# Side-chain preferences of a minibinder against a DNA mismatch endonuclease

The surface covered by the binder, on the DNA mismatch endonuclease (patch repair protein) of Actinomycetes, comprised a group of aromatic side chains, an adjoining loop, and a helical face rich in lysine and arginine. The 71-residue minibinder met it with four strands.

Target sequence: MSARSDEPGRVSPGGALSKKMSTLARRDTAPELLLRRELHRRGLRFRVQVKVPGNRRRTIDIAFTRARLAVYVDGCFWHGCPQHHHRPRSNAEWWDWKIRRNQERDRDTDAQLTAEGWRALRIWEHVPPEDAADLVERAWRAALERRTDT

Starting binder sequence: SLQEEIKELLEENGLEGFELMDFDVYGDYIIAYAFKYDEEEDMDIIAYVRLIKKDGKWYVKSISEHRDYYD

Here is the predicted structure of the unmutated complex.
Amino acid sequence: MSARSDEPGRVSPGGALSKKMSTLARRDTAPELLLRRELHRRGLRFRVQVKVPGNRRRTIDIAFTRARLAVYVDGCFWHGCPQHHHRPRSNAEWWDWKIRRNQERDRDTDAQLTAEGWRALRIWEHVPPEDAADLVERAWRAALERRTDT
Amino acid sequence: SLQEEIKELLEENGLEGFELMDFDVYGDYIIAYAFKYDEEEDMDIIAYVRLIKKDGKWYVKSISEHRDYYD
Repeated sequence: MSARSDEPGRVSPGGALSKKMSTLARRDTAPELLLRRELHRRGLRFRVQVKVPGNRRRTIDIAFTRARLAVYVDGCFWHGCPQHHHRPRSNAEWWDWKIRRNQERDRDTDAQLTAEGWRALRIWEHVPPEDAADLVERAWRAALERRTDT
Repeated sequence: SLQEEIKELLEENGLEGFELMDFDVYGDYIIAYAFKYDEEEDMDIIAYVRLIKKDGKWYVKSISEHRDYYD
């Protein structure tokens, strides 16, 4: 790691050859996976990791393409949950900047989705899967009705 | 050392090639931050790792990662 003195900014790249880490081997089951399992159990059909229209660098966690509903499961640490955000003791200013930048990016992504006729629903990872799925299902039905209304 | 133990735990738990950036110790609980440069995407992958001590031994409880990209 390197932290430049003119930056509470960006973590410098390491020089090692990289391998992409698989998150599927986590010791605790990931909140997004639990939500996807519940949605599947309810018979909802969705795609994962769909690109935001017009922005190849950004993805949608759970996409209902026909309804144009984008669902995100926001990690409490990464997106600054008011209830569960942990502020690191080390490099605190850099982390404050990083979290703020993530929140700004979220708002920009939501705006991009809206401009393309999509709706974005963001759910904190701490929301129990059954409750999160209730929110998603309600949003999905509302979005679908808007798209098919005659 | 604890740093070396954390590095070994990262490698054992799918974070091979990640460089330990920092860690905070809270008794039997550690939050560790590690990163790896993704050459193909020209960006960092940052990992937030929770470790917990059980019976005197450290284990990875959870891993969350975030891609640090620019538009």

All structures were computed, and the effect of each change was inferred from those predictions rather than measured. Each candidate was made from, and compared with, the best design so far, termed the incumbent.

## The binder's tail and the second strand

Asparagine in place of Tyr70 had essentially no predicted effect on binding. In the binder's terminal loop, tyrosine had hydrogen-bonded to target Arg10 and rested against Arg10 and Arg101, whereas asparagine only grazed the target. The pose shifted, and binder Lys61 lost its bonds to target Asp28, suggesting that neither set of contacts was essential. The change was not kept.

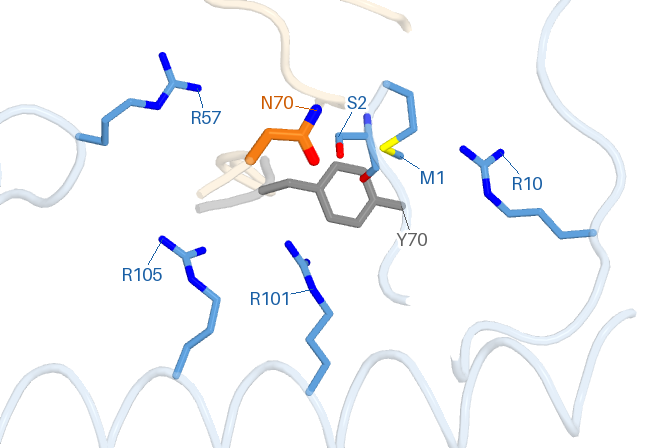
Asparagine (orange) in place of Tyr70 (gray), with target residues in blue, including Arg10, Arg57 and Arg101. Only one of the repeated predictions is pictured each time, with dashes for its possible hydrogen bonds; the text counts only contacts that most of the models share.

The candidate with glycine in place of Asp68 looked, in prediction, like a far worse binder than the incumbent. On the fourth strand, aspartate had formed salt bridges with target Lys98 and Arg101; with glycine, the binder could not be placed reliably. Both the lost charge and a more flexible backbone may have contributed.

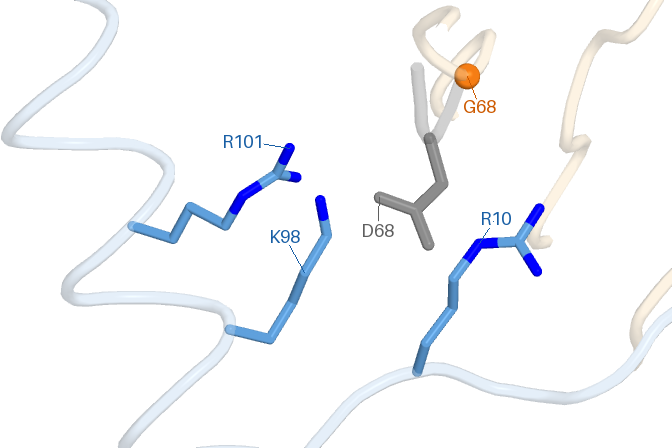
Glycine in place of Asp68, laid onto the earlier pose beside target Arg10, Lys98 and Arg101.

Carrying tryptophan in place of Phe35, the binder was expected to attach about as firmly as before. The second-strand phenylalanine had lain against target Met1 and Val11, while tryptophan found no lasting partner in the altered pose. Those contacts apparently mattered little, and the starting design remained the incumbent.

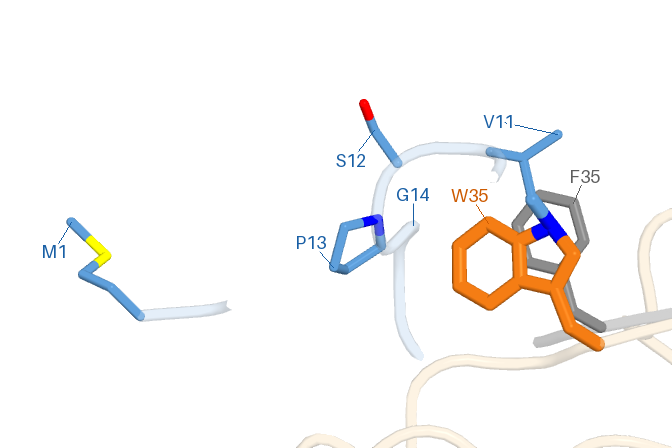
Tryptophan in place of Phe35, near target Met1, Val11 and Pro13.

## The first strand and the target loop

Leucine in place of Glu19, together with phenylalanine in place of Tyr26, had an unfavorable predicted effect on binding. Glu19 had only brushed target Gly14, while Tyr26 had leaned on target His86 and Arg89. No dependable pose emerged, and the loss could not be assigned to either first-strand change.

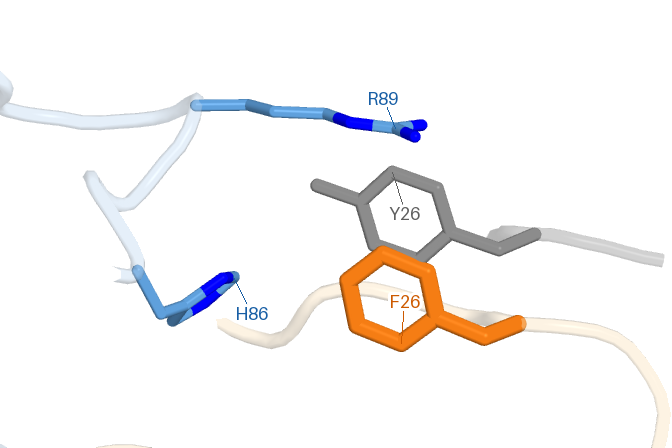
Phenylalanine in place of Tyr26, beside target His86 and Arg89.

With glutamine in place of Asp22, the modelled candidate looked like a far better binder, and it became the incumbent. Aspartate had touched target Ser90 and hydrogen-bonded to Asn91. Glutamine preserved both contacts and, in a shifted pose, added a hydrogen bond to the Ser90 backbone. Its longer reach and its ability to donate hydrogen bonds plausibly suited this loop.

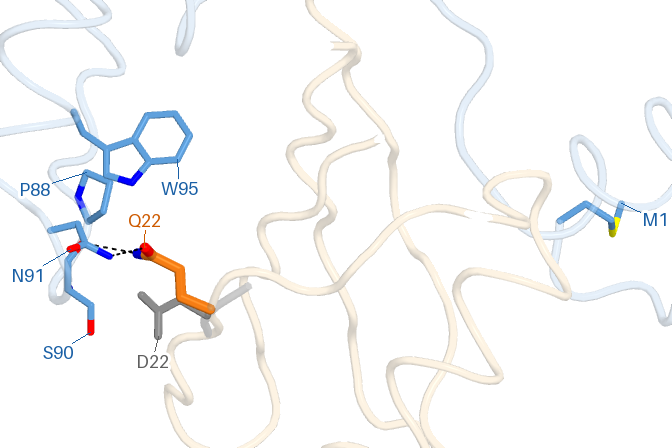
Glutamine in place of Asp22, with target Ser90, Asn91 and Trp95.

Given glutamate in place of Gln22, the binder was predicted to hold far less firmly. Glutamate hydrogen-bonded to target Asn91 and Trp95 but lost the bond to the Ser90 backbone. Since it matches glutamine in length, and both acids fared poorly beside glutamine, the neutral amide seemed to matter more than reach alone.

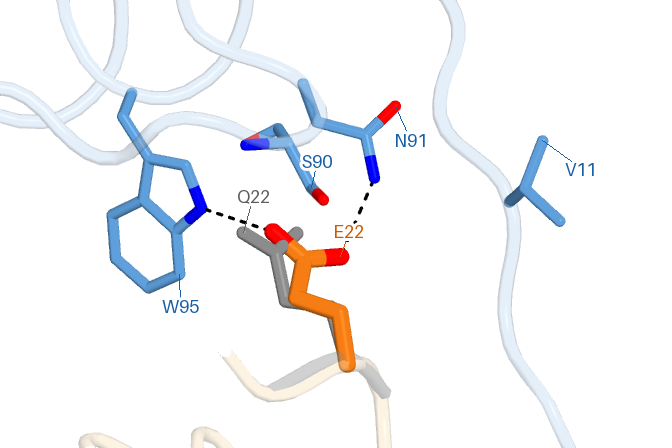
Glutamate in place of Gln22, with the old binder laid onto the new pose near target Ser90, Asn91 and Trp95.

## The aromatic patch and the basic helix

The computed effect of phenylalanine in place of Glu65 and glutamate in place of Asp68 was about neutral, and neither was retained. Position 65 stayed at the margin of target Trp78. Glu68 kept the salt bridges to target Lys98 and Arg101, though not the incumbent's bridge to Arg105, and binder His66 gained a hydrogen bond to target Lys98. Set beside the glycine result, this suggested that either acid could serve at position 68.

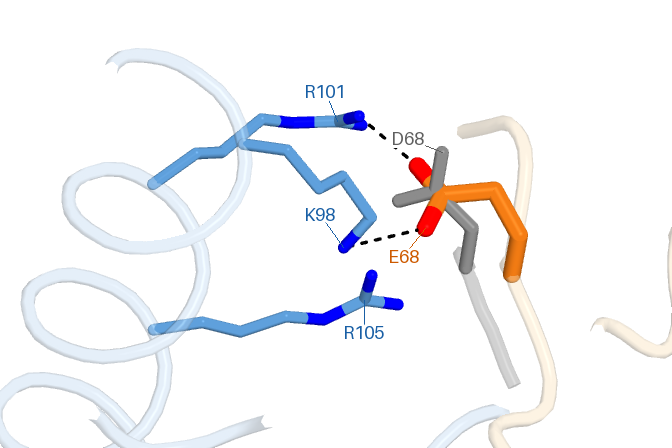
Glutamate in place of Asp68, with target Lys98, Arg101 and Arg105.

Valine in place of Tyr33 gave what appeared, in the model, to be a far poorer binder. From the second strand, tyrosine had fitted against target Phe77, Pro88 and Trp95 and hydrogen-bonded to His86; valine reached only Trp95. The binder shifted, gaining bonds to the target loop but losing those to target Arg27 and Asp28. A short side chain probably could not span this patch.

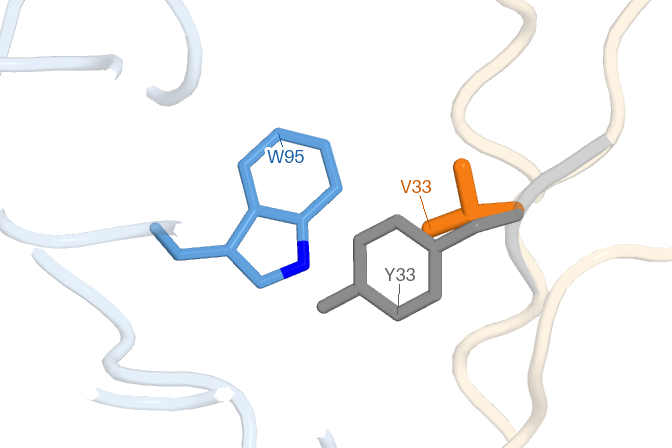
Valine in place of Tyr33, with the old binder laid onto the new pose beside target Trp95.

With alanine in place of Ser64, predicted attachment was far weaker. The fourth-strand serine had hydrogen-bonded to target Trp78, which alanine scarcely reached. Because the two residues differ only by a hydroxyl, that bond was the likely cause of the difference.

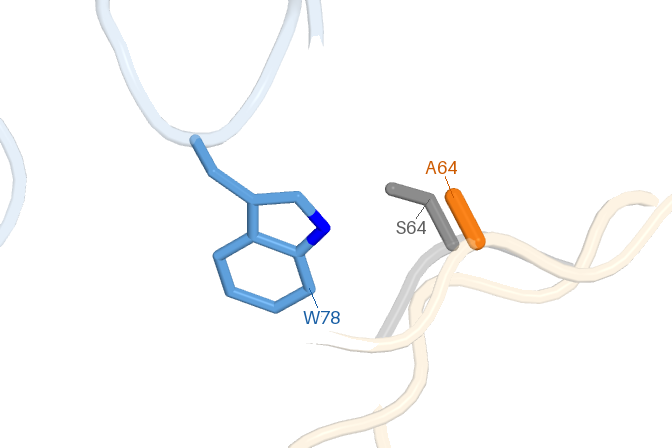
Alanine in place of Ser64, beside target Trp78.

Leucine in place of Tyr48 had a favorable predicted effect and was carried forward. On the third strand, tyrosine had contacted target Phe77, Trp78 and His86, and leucine retained only the first two. A smaller hydrophobic side chain may have let the sheet settle better against these rings, although the contacts alone did not explain the gain.

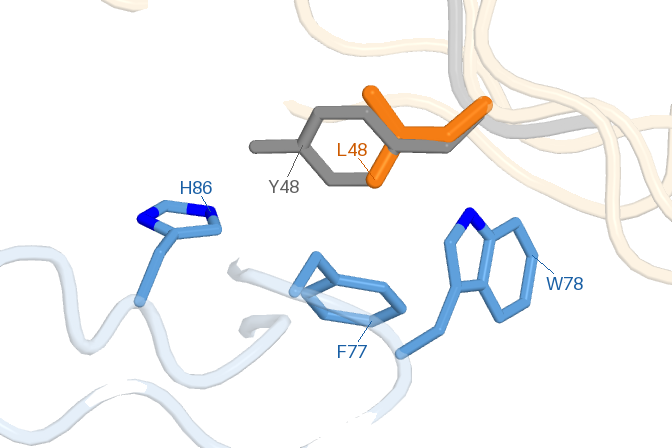
Leucine in place of Tyr48, with target Phe77, Trp78 and His86.

The candidate with isoleucine in place of Glu65 and aspartate in place of His66 looked like a better binder in prediction, and became the incumbent. Position 65 still only skimmed target Trp78. Like histidine, Asp66 lay against Trp78 and hydrogen-bonded to target Asn102, but it exchanged a hydrogen bond with Arg105 for a salt bridge with Lys98. The backbone of binder Tyr69 also gained a bond to target Arg101. Another acid plausibly suited the basic helix, though neither change was tested alone.

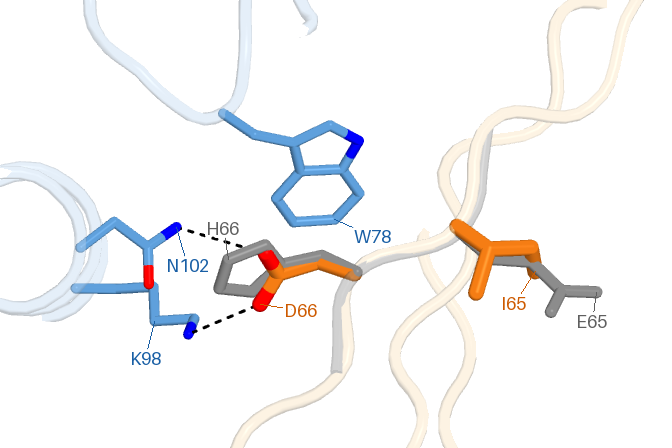
Aspartate in place of His66 and isoleucine in place of Glu65, with the old binder laid onto the new pose near target Trp78, Lys98 and Asn102.

## The margins of the interface and the outer strands

Carrying alanine in place of Arg50, the binder was expected to attach less firmly. The third-strand arginine had made only glancing contact with target His86, and alanine had no persistent partner. The pose moved, bringing binder Ile46 against target Lys98, but the contacts offered no clear reason for the decline.

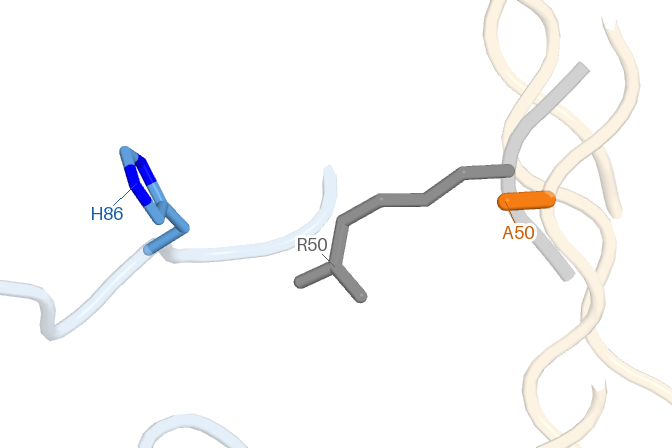
Alanine in place of Arg50, near target His86.

Histidine in place of Lys36 left predicted binding about the same and was not adopted. Lysine had made no stable contact from the second strand, whereas histidine met target Ala16 and Met21. Other binder residues also gained contacts with target Met21 and Leu24, so extra packing on this N-terminal stretch seemed to add little.

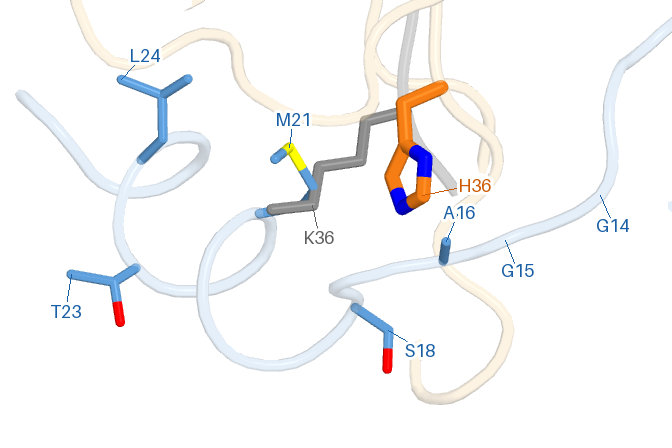
Histidine in place of Lys36, with target Ala16, Met21 and Leu24.

With glycine in place of Gln22 and lysine in place of Tyr69, the modelled candidate looked far worse. Glycine gave up the incumbent's hydrogen bonds to target Ser90, Asn91 and Trp95. Tyr69 had rested on target Arg58 and Arg105 and bonded through its backbone to Arg101 and Arg105, while lysine met only Arg57. Binder Tyr33 and Asp66 also lost hydrogen bonds. The missing amide, a positive charge among arginines, or both could have been responsible.

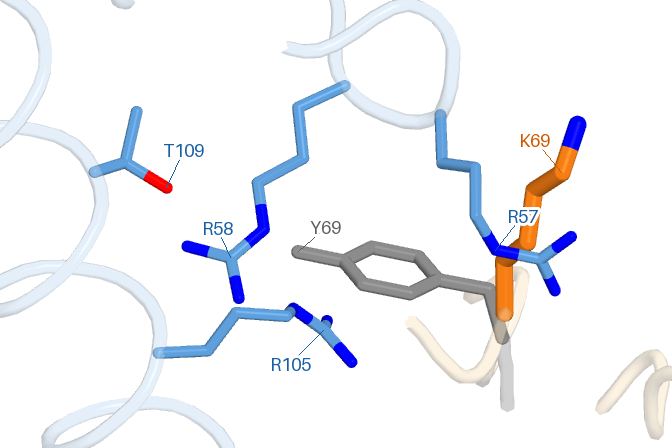
Lysine in place of Tyr69, with target Arg57, Arg58 and Arg105.

Bearing arginine in place of Ile45 and isoleucine in place of Asp66, the binder was predicted to hold far less tightly. Position 45, on the third strand, acquired a contact with target Leu24. Ile66 stayed against target Trp78 but lost the salt bridge to Lys98 and the hydrogen bond to Asn102. That loss was the readier explanation, although a cost from the arginine could not be excluded.

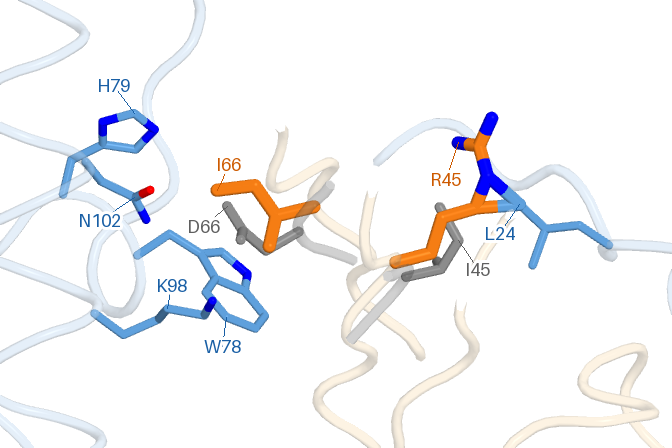
Isoleucine in place of Asp66 and arginine in place of Ile45, with target Leu24, Trp78, Lys98 and Asn102.

Tryptophan in place of Phe35, now with isoleucine in place of Arg67, had no appreciable computed effect, and the incumbent stood. Neither residue at position 35 engaged the target steadily. Ile67 gained a backbone hydrogen bond to target Arg105 as binder Tyr69 lost its hold on that residue, perhaps an even exchange.

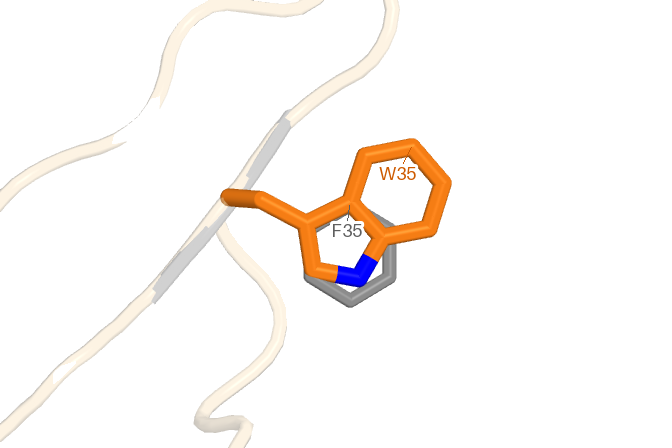
Tryptophan in place of Phe35, with the old binder laid onto the new pose and no target residue close enough to draw.

The candidate with valine in place of Asp24 looked like a far weaker binder in prediction. The first-strand aspartate had lain against target Arg89 and hydrogen-bonded to its backbone. Valine's side chain cannot form that bond, which may explain why no reliable pose was found.

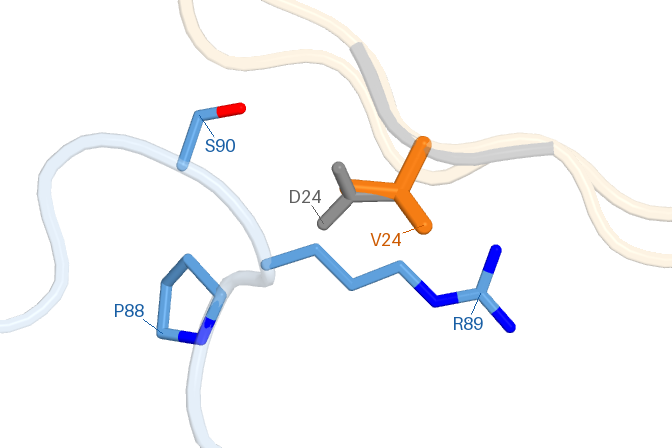
Valine in place of Asp24, laid onto the earlier pose beside target Pro88, Arg89 and Ser90.

## The interface as a whole

The best design carried glutamine in place of Asp22, leucine in place of Tyr48, isoleucine in place of Glu65 and aspartate in place of His66. It was predicted to bind far better than the starting design, with a confidently modelled interface.

Final binder sequence: SLQEEIKELLEENGLEGFELMQFDVYGDYIIAYAFKYDEEEDMDIIALVRLIKKDGKWYVKSISIDRDYYD

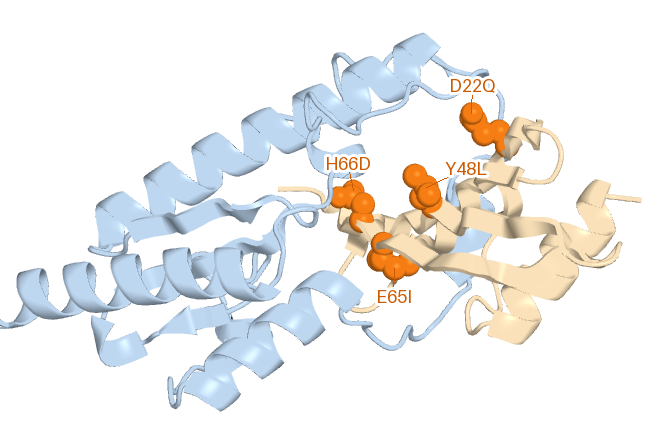
The final complex, with the target pale blue, the binder pale orange and the side chains that differ from the start as orange spheres.

The predictions favored a binder matched to three parts of the target. Along the loop, they favored a neutral glutamine at binder position 22 and aspartate at 24, both bonding to the target backbone. Over the aromatic patch, they favored tyrosine at 33, leucine at 48 and the serine hydroxyl at 64. Against the basic helix, they favored acids at 68 and probably 66, although the evidence for position 66, like that for keeping Tyr69, came only from paired changes.

The predictions disfavored an acid at 22, valine at 24 or 33, glycine at 68, and alanine at 64 or, for unclear reasons, at 50. The changes tried at positions 35, 36 and 70, which mainly altered contacts with the target's N-terminal stretch, were tolerated but brought no predicted benefit.